# An antibody Fv against a DUF7007 domain-containing protein

The target is a DUF7007 domain-containing protein: MLISTPWGISQKIYQLGLGILEIQTLVHGGIGVPFSLRKKFPQAFQRLLESDWALQDGEYFWFERDQNFCIPVIAFPFIAKTRDRFLDAIDTLRDWHPDLYEALYGVKLTPANSYLLHIESVGFGDS

The starting Fv is: VH: EVQLVESGGGLVQPGGSLRLSCAASGFIVEVSSMTWVRQAPGKGLEWVSYIRFYKGTTYYADSVKGRFTISRDNSKNTLYLQMNSLRAEDTAVYYCARLRPLGKAIVMDVWGQGTLVTVSS VL: DIQMTQSPSSLSASVGDRVTITCQASQDLSVGPNWYQQKPGKAPKLLIYDANNLKTGVPSRFSGSGSGTDFTFTISSLQPEDIATYYCQQTRNLPWTFGQGTKVEIK

All structures and outcomes here are computed predictions, not laboratory measurements.

## CDR-H2 and the target's E120

The first candidate carries H:Y50I/H:F53Y (H: and L: mark the binder's heavy and light chains, target residues have no prefix, and numbering is sequential along each chain). H:Y50 lies against E120 and hydrogen-bonds to it, while H:F53 rests on L48 and L100. Predicted binding moves sharply downward, and the starting design remains the current lead. The variant cannot be placed reliably on the target. Losing the hydroxyl that serves E120 is a plausible cause, but the two swaps are not separated.

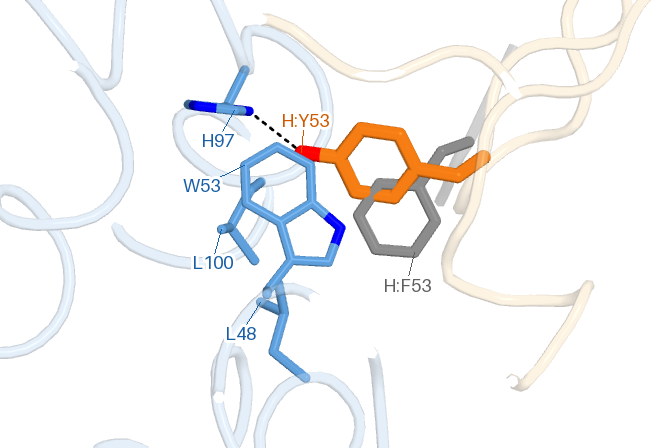
H:F53Y is shown near L48, W53, H97 and L100, with the old side chain gray, the new one orange and target residues blue. Dashes in these pictures mark polar contacts in a single prediction; some don't hold up in repeat predictions, and the text doesn't count them.

H:R52V replaces an arginine that forms salt bridges with D99 and E120 and leans on L116. With this swap, predicted affinity falls steeply, so the arginine stays. No dependable binding arrangement emerges, probably because a short, neutral valine cannot span and compensate the two carboxylates.

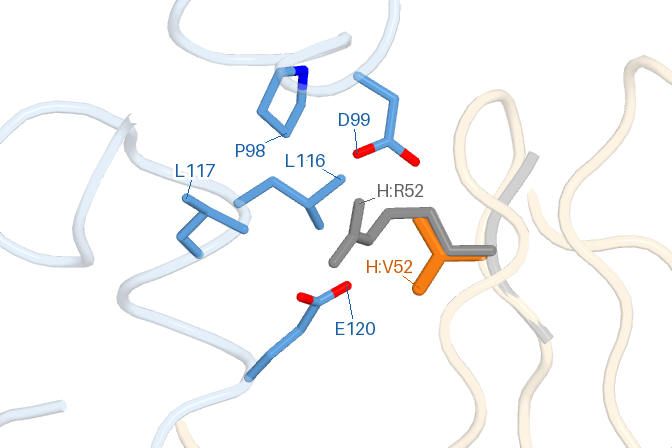
H:R52V is laid onto the earlier design's pose, beside D99, L116 and E120.

## The heavy-chain loops around D52 and D99

H:S32Y enlarges a CDR-H1 serine that has no lasting contact with the target. If this swap is made, the binder is expected to bind better, and the candidate becomes the current lead. The tyrosine hydrogen-bonds to D52 and lies against D52 and W53. Nearby, H:I28 gains R47 and S51, and H:V31 trades its S51 contact for a backbone hydrogen bond to W53. H:R100 loses its salt bridge to D52. The ring seems to fill unused space while offering the aspartate a polar partner.

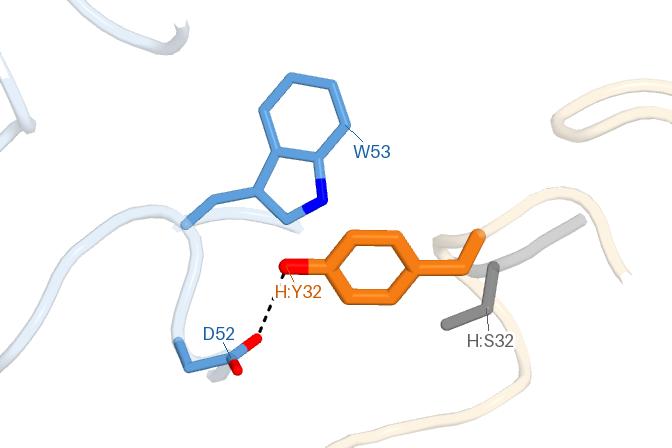
H:S32Y is shown with D52 and W53.

H:Y54R puts a positive charge in place of a CDR-H2 ring that covers D99, L100 and A103. In this model, the swap appears to leave the binder far worse at binding, and it is dropped. Arginine still reaches D99 and L100, but the binder shifts: H:I28 loses R47 and S51, and H:E30 no longer rests against R47. No salt bridge to D99 forms, suggesting that this spot suits a flat ring better than another charge.

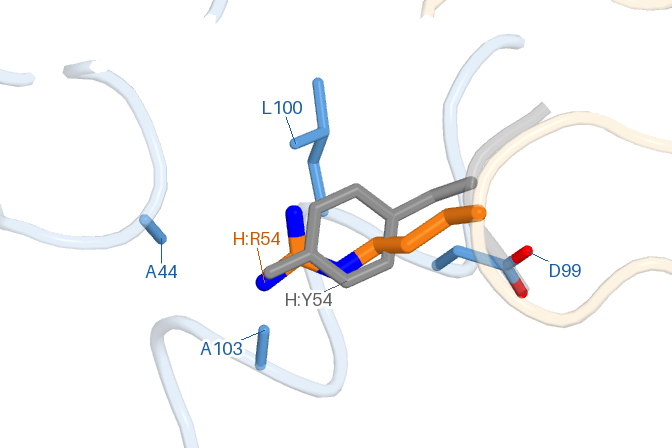
H:Y54R is shown among A44, D99, L100 and A103.

H:R100T shortens a CDR-H3 arginine that has no persistent target contact in the current lead. The direction of predicted binding is steeply downward, so H:R100 is retained. The model finds no trustworthy placement for the variant. Direct contacts do not explain the loss, though the arginine might support the loop's shape or complement the acidic surface nearby.

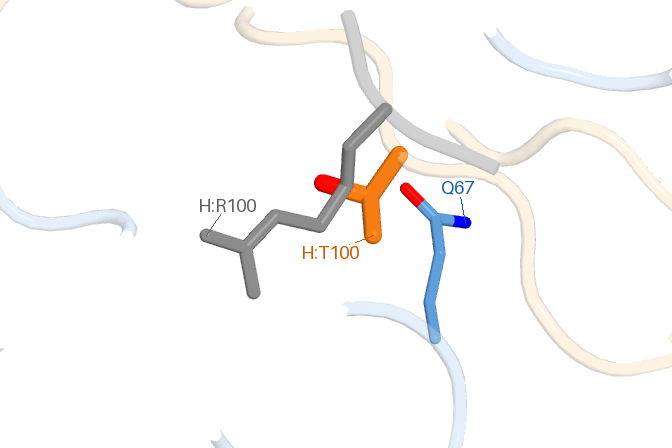
H:R100T is shown near Q67.

H:G26L/H:R98Q alters a glycine that grazes D52 and an arginine that forms a salt bridge with it. With this pair, computed affinity falls a long way, and neither swap is kept. Neither new residue holds a target contact, and H:I28 loses R47. The missing charge pair is the likeliest cause, although replacing glycine could also strain CDR-H1.

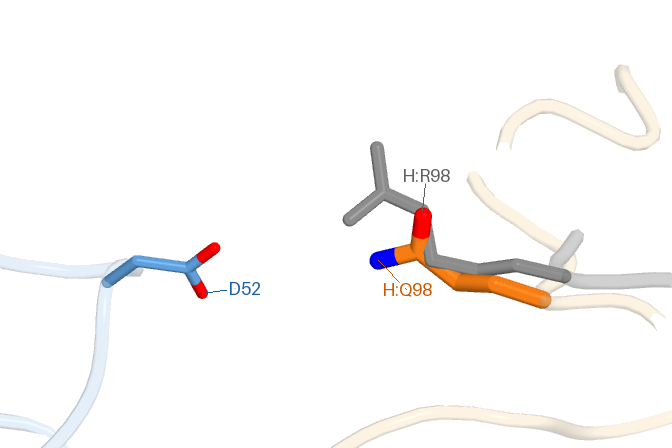
H:R98Q is shown beside D52.

## H:Y54 and the CDR3 loops

H:Y54Q/L:R92M changes the ring over D99, L100 and A103, along with a CDR-L3 arginine that now only brushes I119. If both swaps are made, the binder is predicted to bind worse, so the current lead stands. H:Q54 makes a backbone hydrogen bond to D99 but lacks the ring's packing. L:M92 still brushes I119, while H:I106 loses that residue. The missing ring probably matters most, though the pair leaves this open.

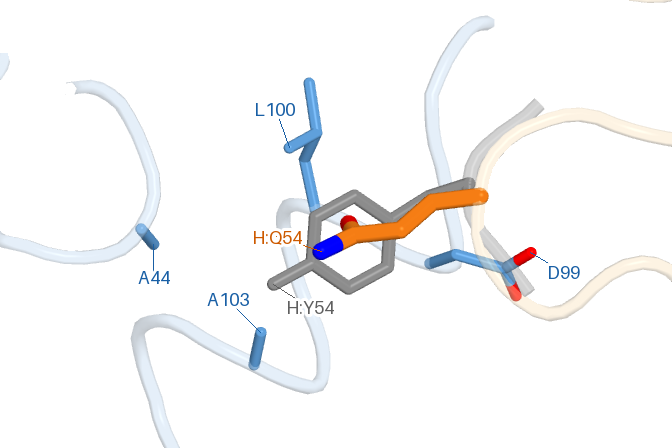
H:Y54Q is shown with A44, D99, L100 and A103.

L:R92G, on its own, removes the side chain that skims I119. In this model, the binder appears about as good at binding as before, and the swap is not adopted. Glycine makes only glancing contact with Y115 and I119, which suggests that this side chain contributes little.

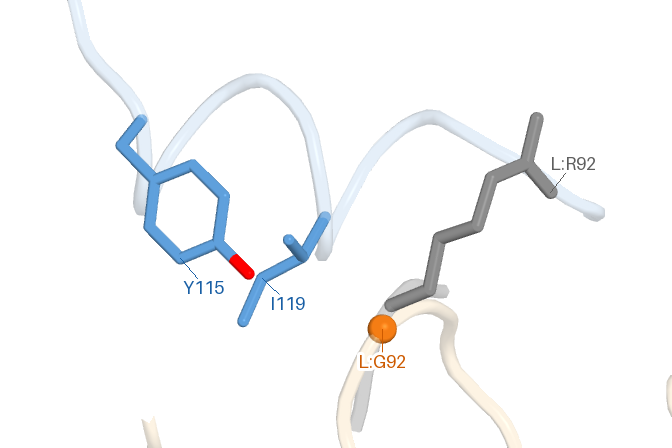
L:R92G is shown near Y115 and I119.

H:L102K/L:N93Q replaces a CDR-H3 leucine with no settled target contact and an asparagine that now rests on V122. Predicted binding moves upward, making this candidate the current lead. L:Q93 keeps V122, H:K102 finds no stable partner in this structure, and H:I106 loses I119. These contacts do not account for the gain. Lysine may suit the target's acidic surface, but neither swap can be credited alone.

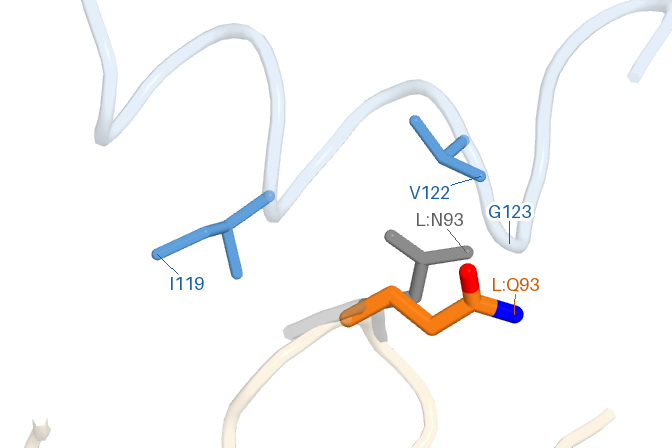
L:N93Q is shown with I119, V122 and G123.

H:Y54F takes the hydroxyl from a residue that covers D99, L100 and A103 and now also makes a backbone hydrogen bond to D99. With this swap, modelled affinity stays about where it was, and tyrosine is kept. Phenylalanine preserves all those contacts, although L:P95 loses F124. Alongside the arginine and glutamine variants, this points to the ring as the useful feature.

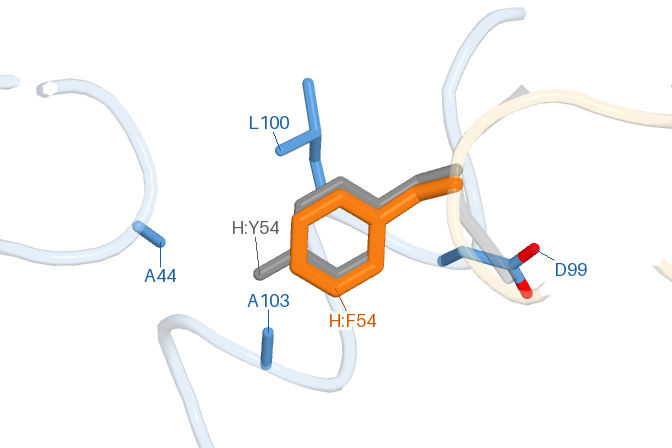
H:Y54F is shown against A44, D99, L100 and A103.

## CDR-H1 and CDR-H2 along W53 and D99

H:R52L/H:K55R changes two basic residues. H:R52 bridges D99 and E120 and touches L116, while H:K55 pairs with E102 and meets D99 through packing and a backbone hydrogen bond. If these swaps are made, the binder is expected to bind far worse, and both are discarded. The model cannot settle on a reliable complex. As with valine, a hydrophobic residue at H:52 probably leaves the acids uncompensated, though H:K55R may contribute.

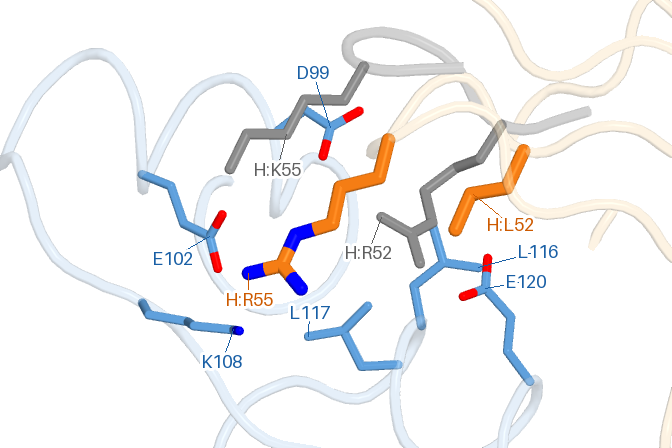
H:R52L/H:K55R is shown with D99, E102, L116 and E120.

H:V31R replaces a valine that nestles against L48 and W53 and makes a backbone hydrogen bond to W53. In this model, the binder appears much worse at binding, so valine stays. Arginine lies along D52 and W53 and hydrogen-bonds to their backbone. H:K55 gains a salt bridge to D99 and H:I106 regains I119, but H:I28 loses R47 and S51, and the salt bridge between H:E30 and R47 breaks. The long side chain seems to win its contacts by unseating the rest of CDR-H1.

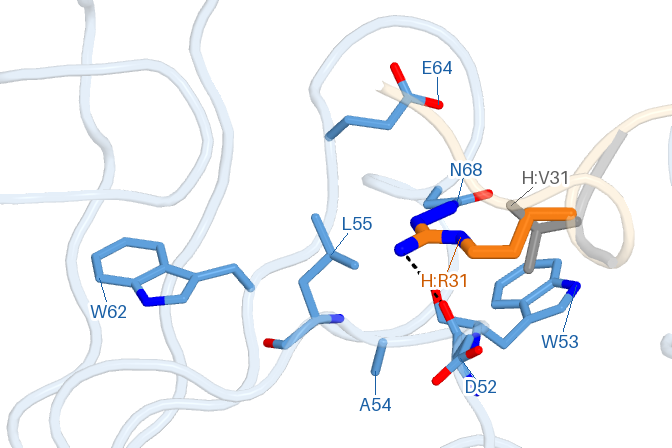
H:V31R is shown near D52, W53 and E64, with the old binder laid onto the new pose.

H:F53Y/H:K55R adds a hydroxyl to the ring touching L48, W53 and L100, and enlarges the basic residue beside D99 and E102. Computed binding goes down, leaving the current lead unchanged. H:Y53 hydrogen-bonds to H97 but keeps only L100 of its former partners. H:R55 still pairs with E102 but comes close to the positive K108, and both it and H:Y54 lack the earlier backbone bonds to D99. Lost packing and charge repulsion could each outweigh the new hydrogen bond.

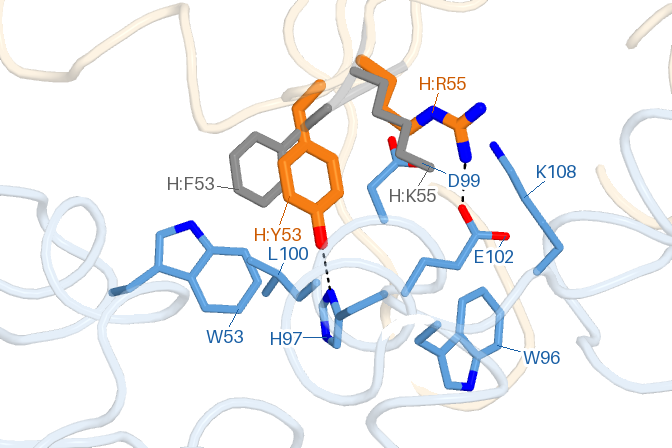
H:F53Y/H:K55R is shown among H97, D99, L100, E102 and K108.

H:F53S/H:K55S removes that same ring from L48, W53 and L100, and the lysine from D99 and E102. With these swaps, predicted affinity rises, and the candidate becomes the current lead. H:S53 only grazes D99, while H:S55 hydrogen-bonds to it. H:Y54 picks up L48, giving up A103 and its backbone bond to D99, and H:I28 gains E50 and a backbone hydrogen bond to S51. Smaller side chains may let the neighboring residues settle more favorably, but the gain belongs to the pair.

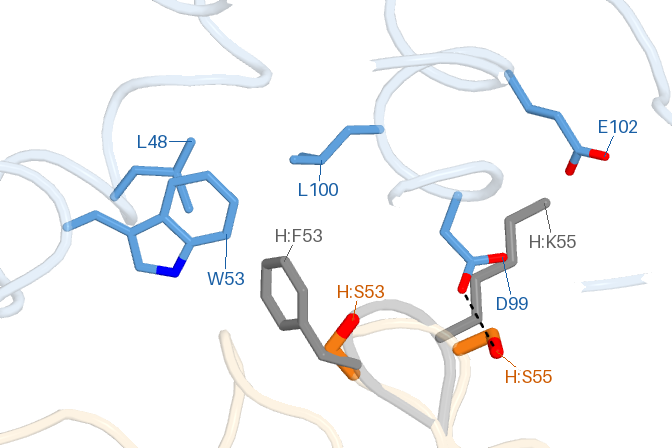
H:F53S/H:K55S is shown with L48, W53, D99, L100 and E102.

H:V31I/L:S30L enlarges the valine that now touches R47, L48 and W53, plus a CDR-L1 serine at the fringe of Y115. In this model, the pair appears to weaken binding, and it is set aside. H:I31 keeps L48 and W53 but loses R47 and the backbone bond to W53, while L:L30 holds no contact. H:I28 loses R47, E50 and its bond to S51, although H:S55 gains a backbone bond to D99 and L:W96 reaches I119. Extra bulk at H:31 may again disturb the loop, but the light-chain swap cannot be excluded.

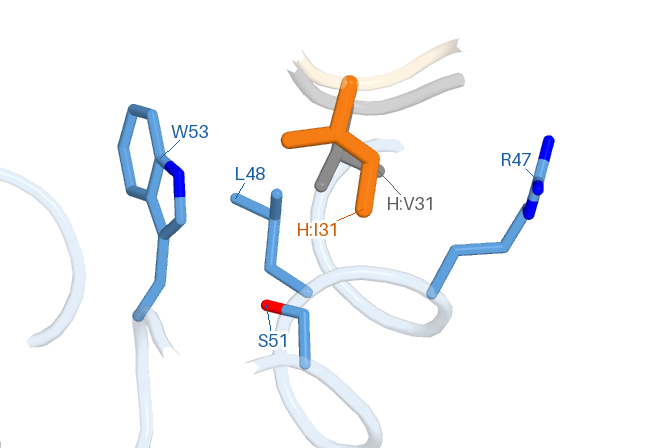
H:V31I is shown beside R47, L48, S51 and W53.

## The whole interface

The best design overall carries H:S32Y/H:F53S/H:K55S/H:L102K/L:N93Q: VH: EVQLVESGGGLVQPGGSLRLSCAASGFIVEVYSMTWVRQAPGKGLEWVSYIRSYSGTTYYADSVKGRFTISRDNSKNTLYLQMNSLRAEDTAVYYCARLRPKGKAIVMDVWGQGTLVTVSS VL: DIQMTQSPSSLSASVGDRVTITCQASQDLSVGPNWYQQKPGKAPKLLIYDANNLKTGVPSRFSGSGSGTDFTFTISSLQPEDIATYYCQQTRQLPWTFGQGTKVEIK

It is predicted to bind far better than the starting Fv, and its interface is modelled with confidence. In this complex, H:K102 forms a salt bridge with D66, and H:G103 makes backbone hydrogen bonds to D66 and Q67.

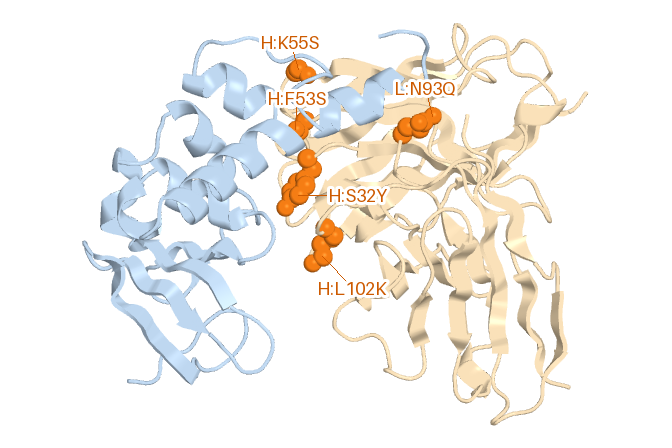
The final complex is shown with the target pale blue, the binder pale orange and side chains that differ from the start as orange spheres.

The predictions favor a binder that gives the target's acids well-placed partners: arginine at H:52 for D99 and E120, tyrosines at H:50 and H:59 for E120, and tyrosine at H:32 with arginine at H:98 for D52. They also favor an aromatic ring at H:54 and a compact valine at H:31, with H:I28 and H:E30 seated against R47. H:P101 and H:I106 supply nonpolar contact with W96, as L:L94 and L:P95 do with F124.

Serines at H:53 and H:55 are favored as a pair, as are H:K102 and L:Q93, while L:92 appears to need no side chain. The predictions disfavor hydrophobic replacements at H:52, flexible polar residues at H:54 and added bulk at H:31. They also disfavor trading H:R100 for threonine, even though that arginine has no lasting contact with the target.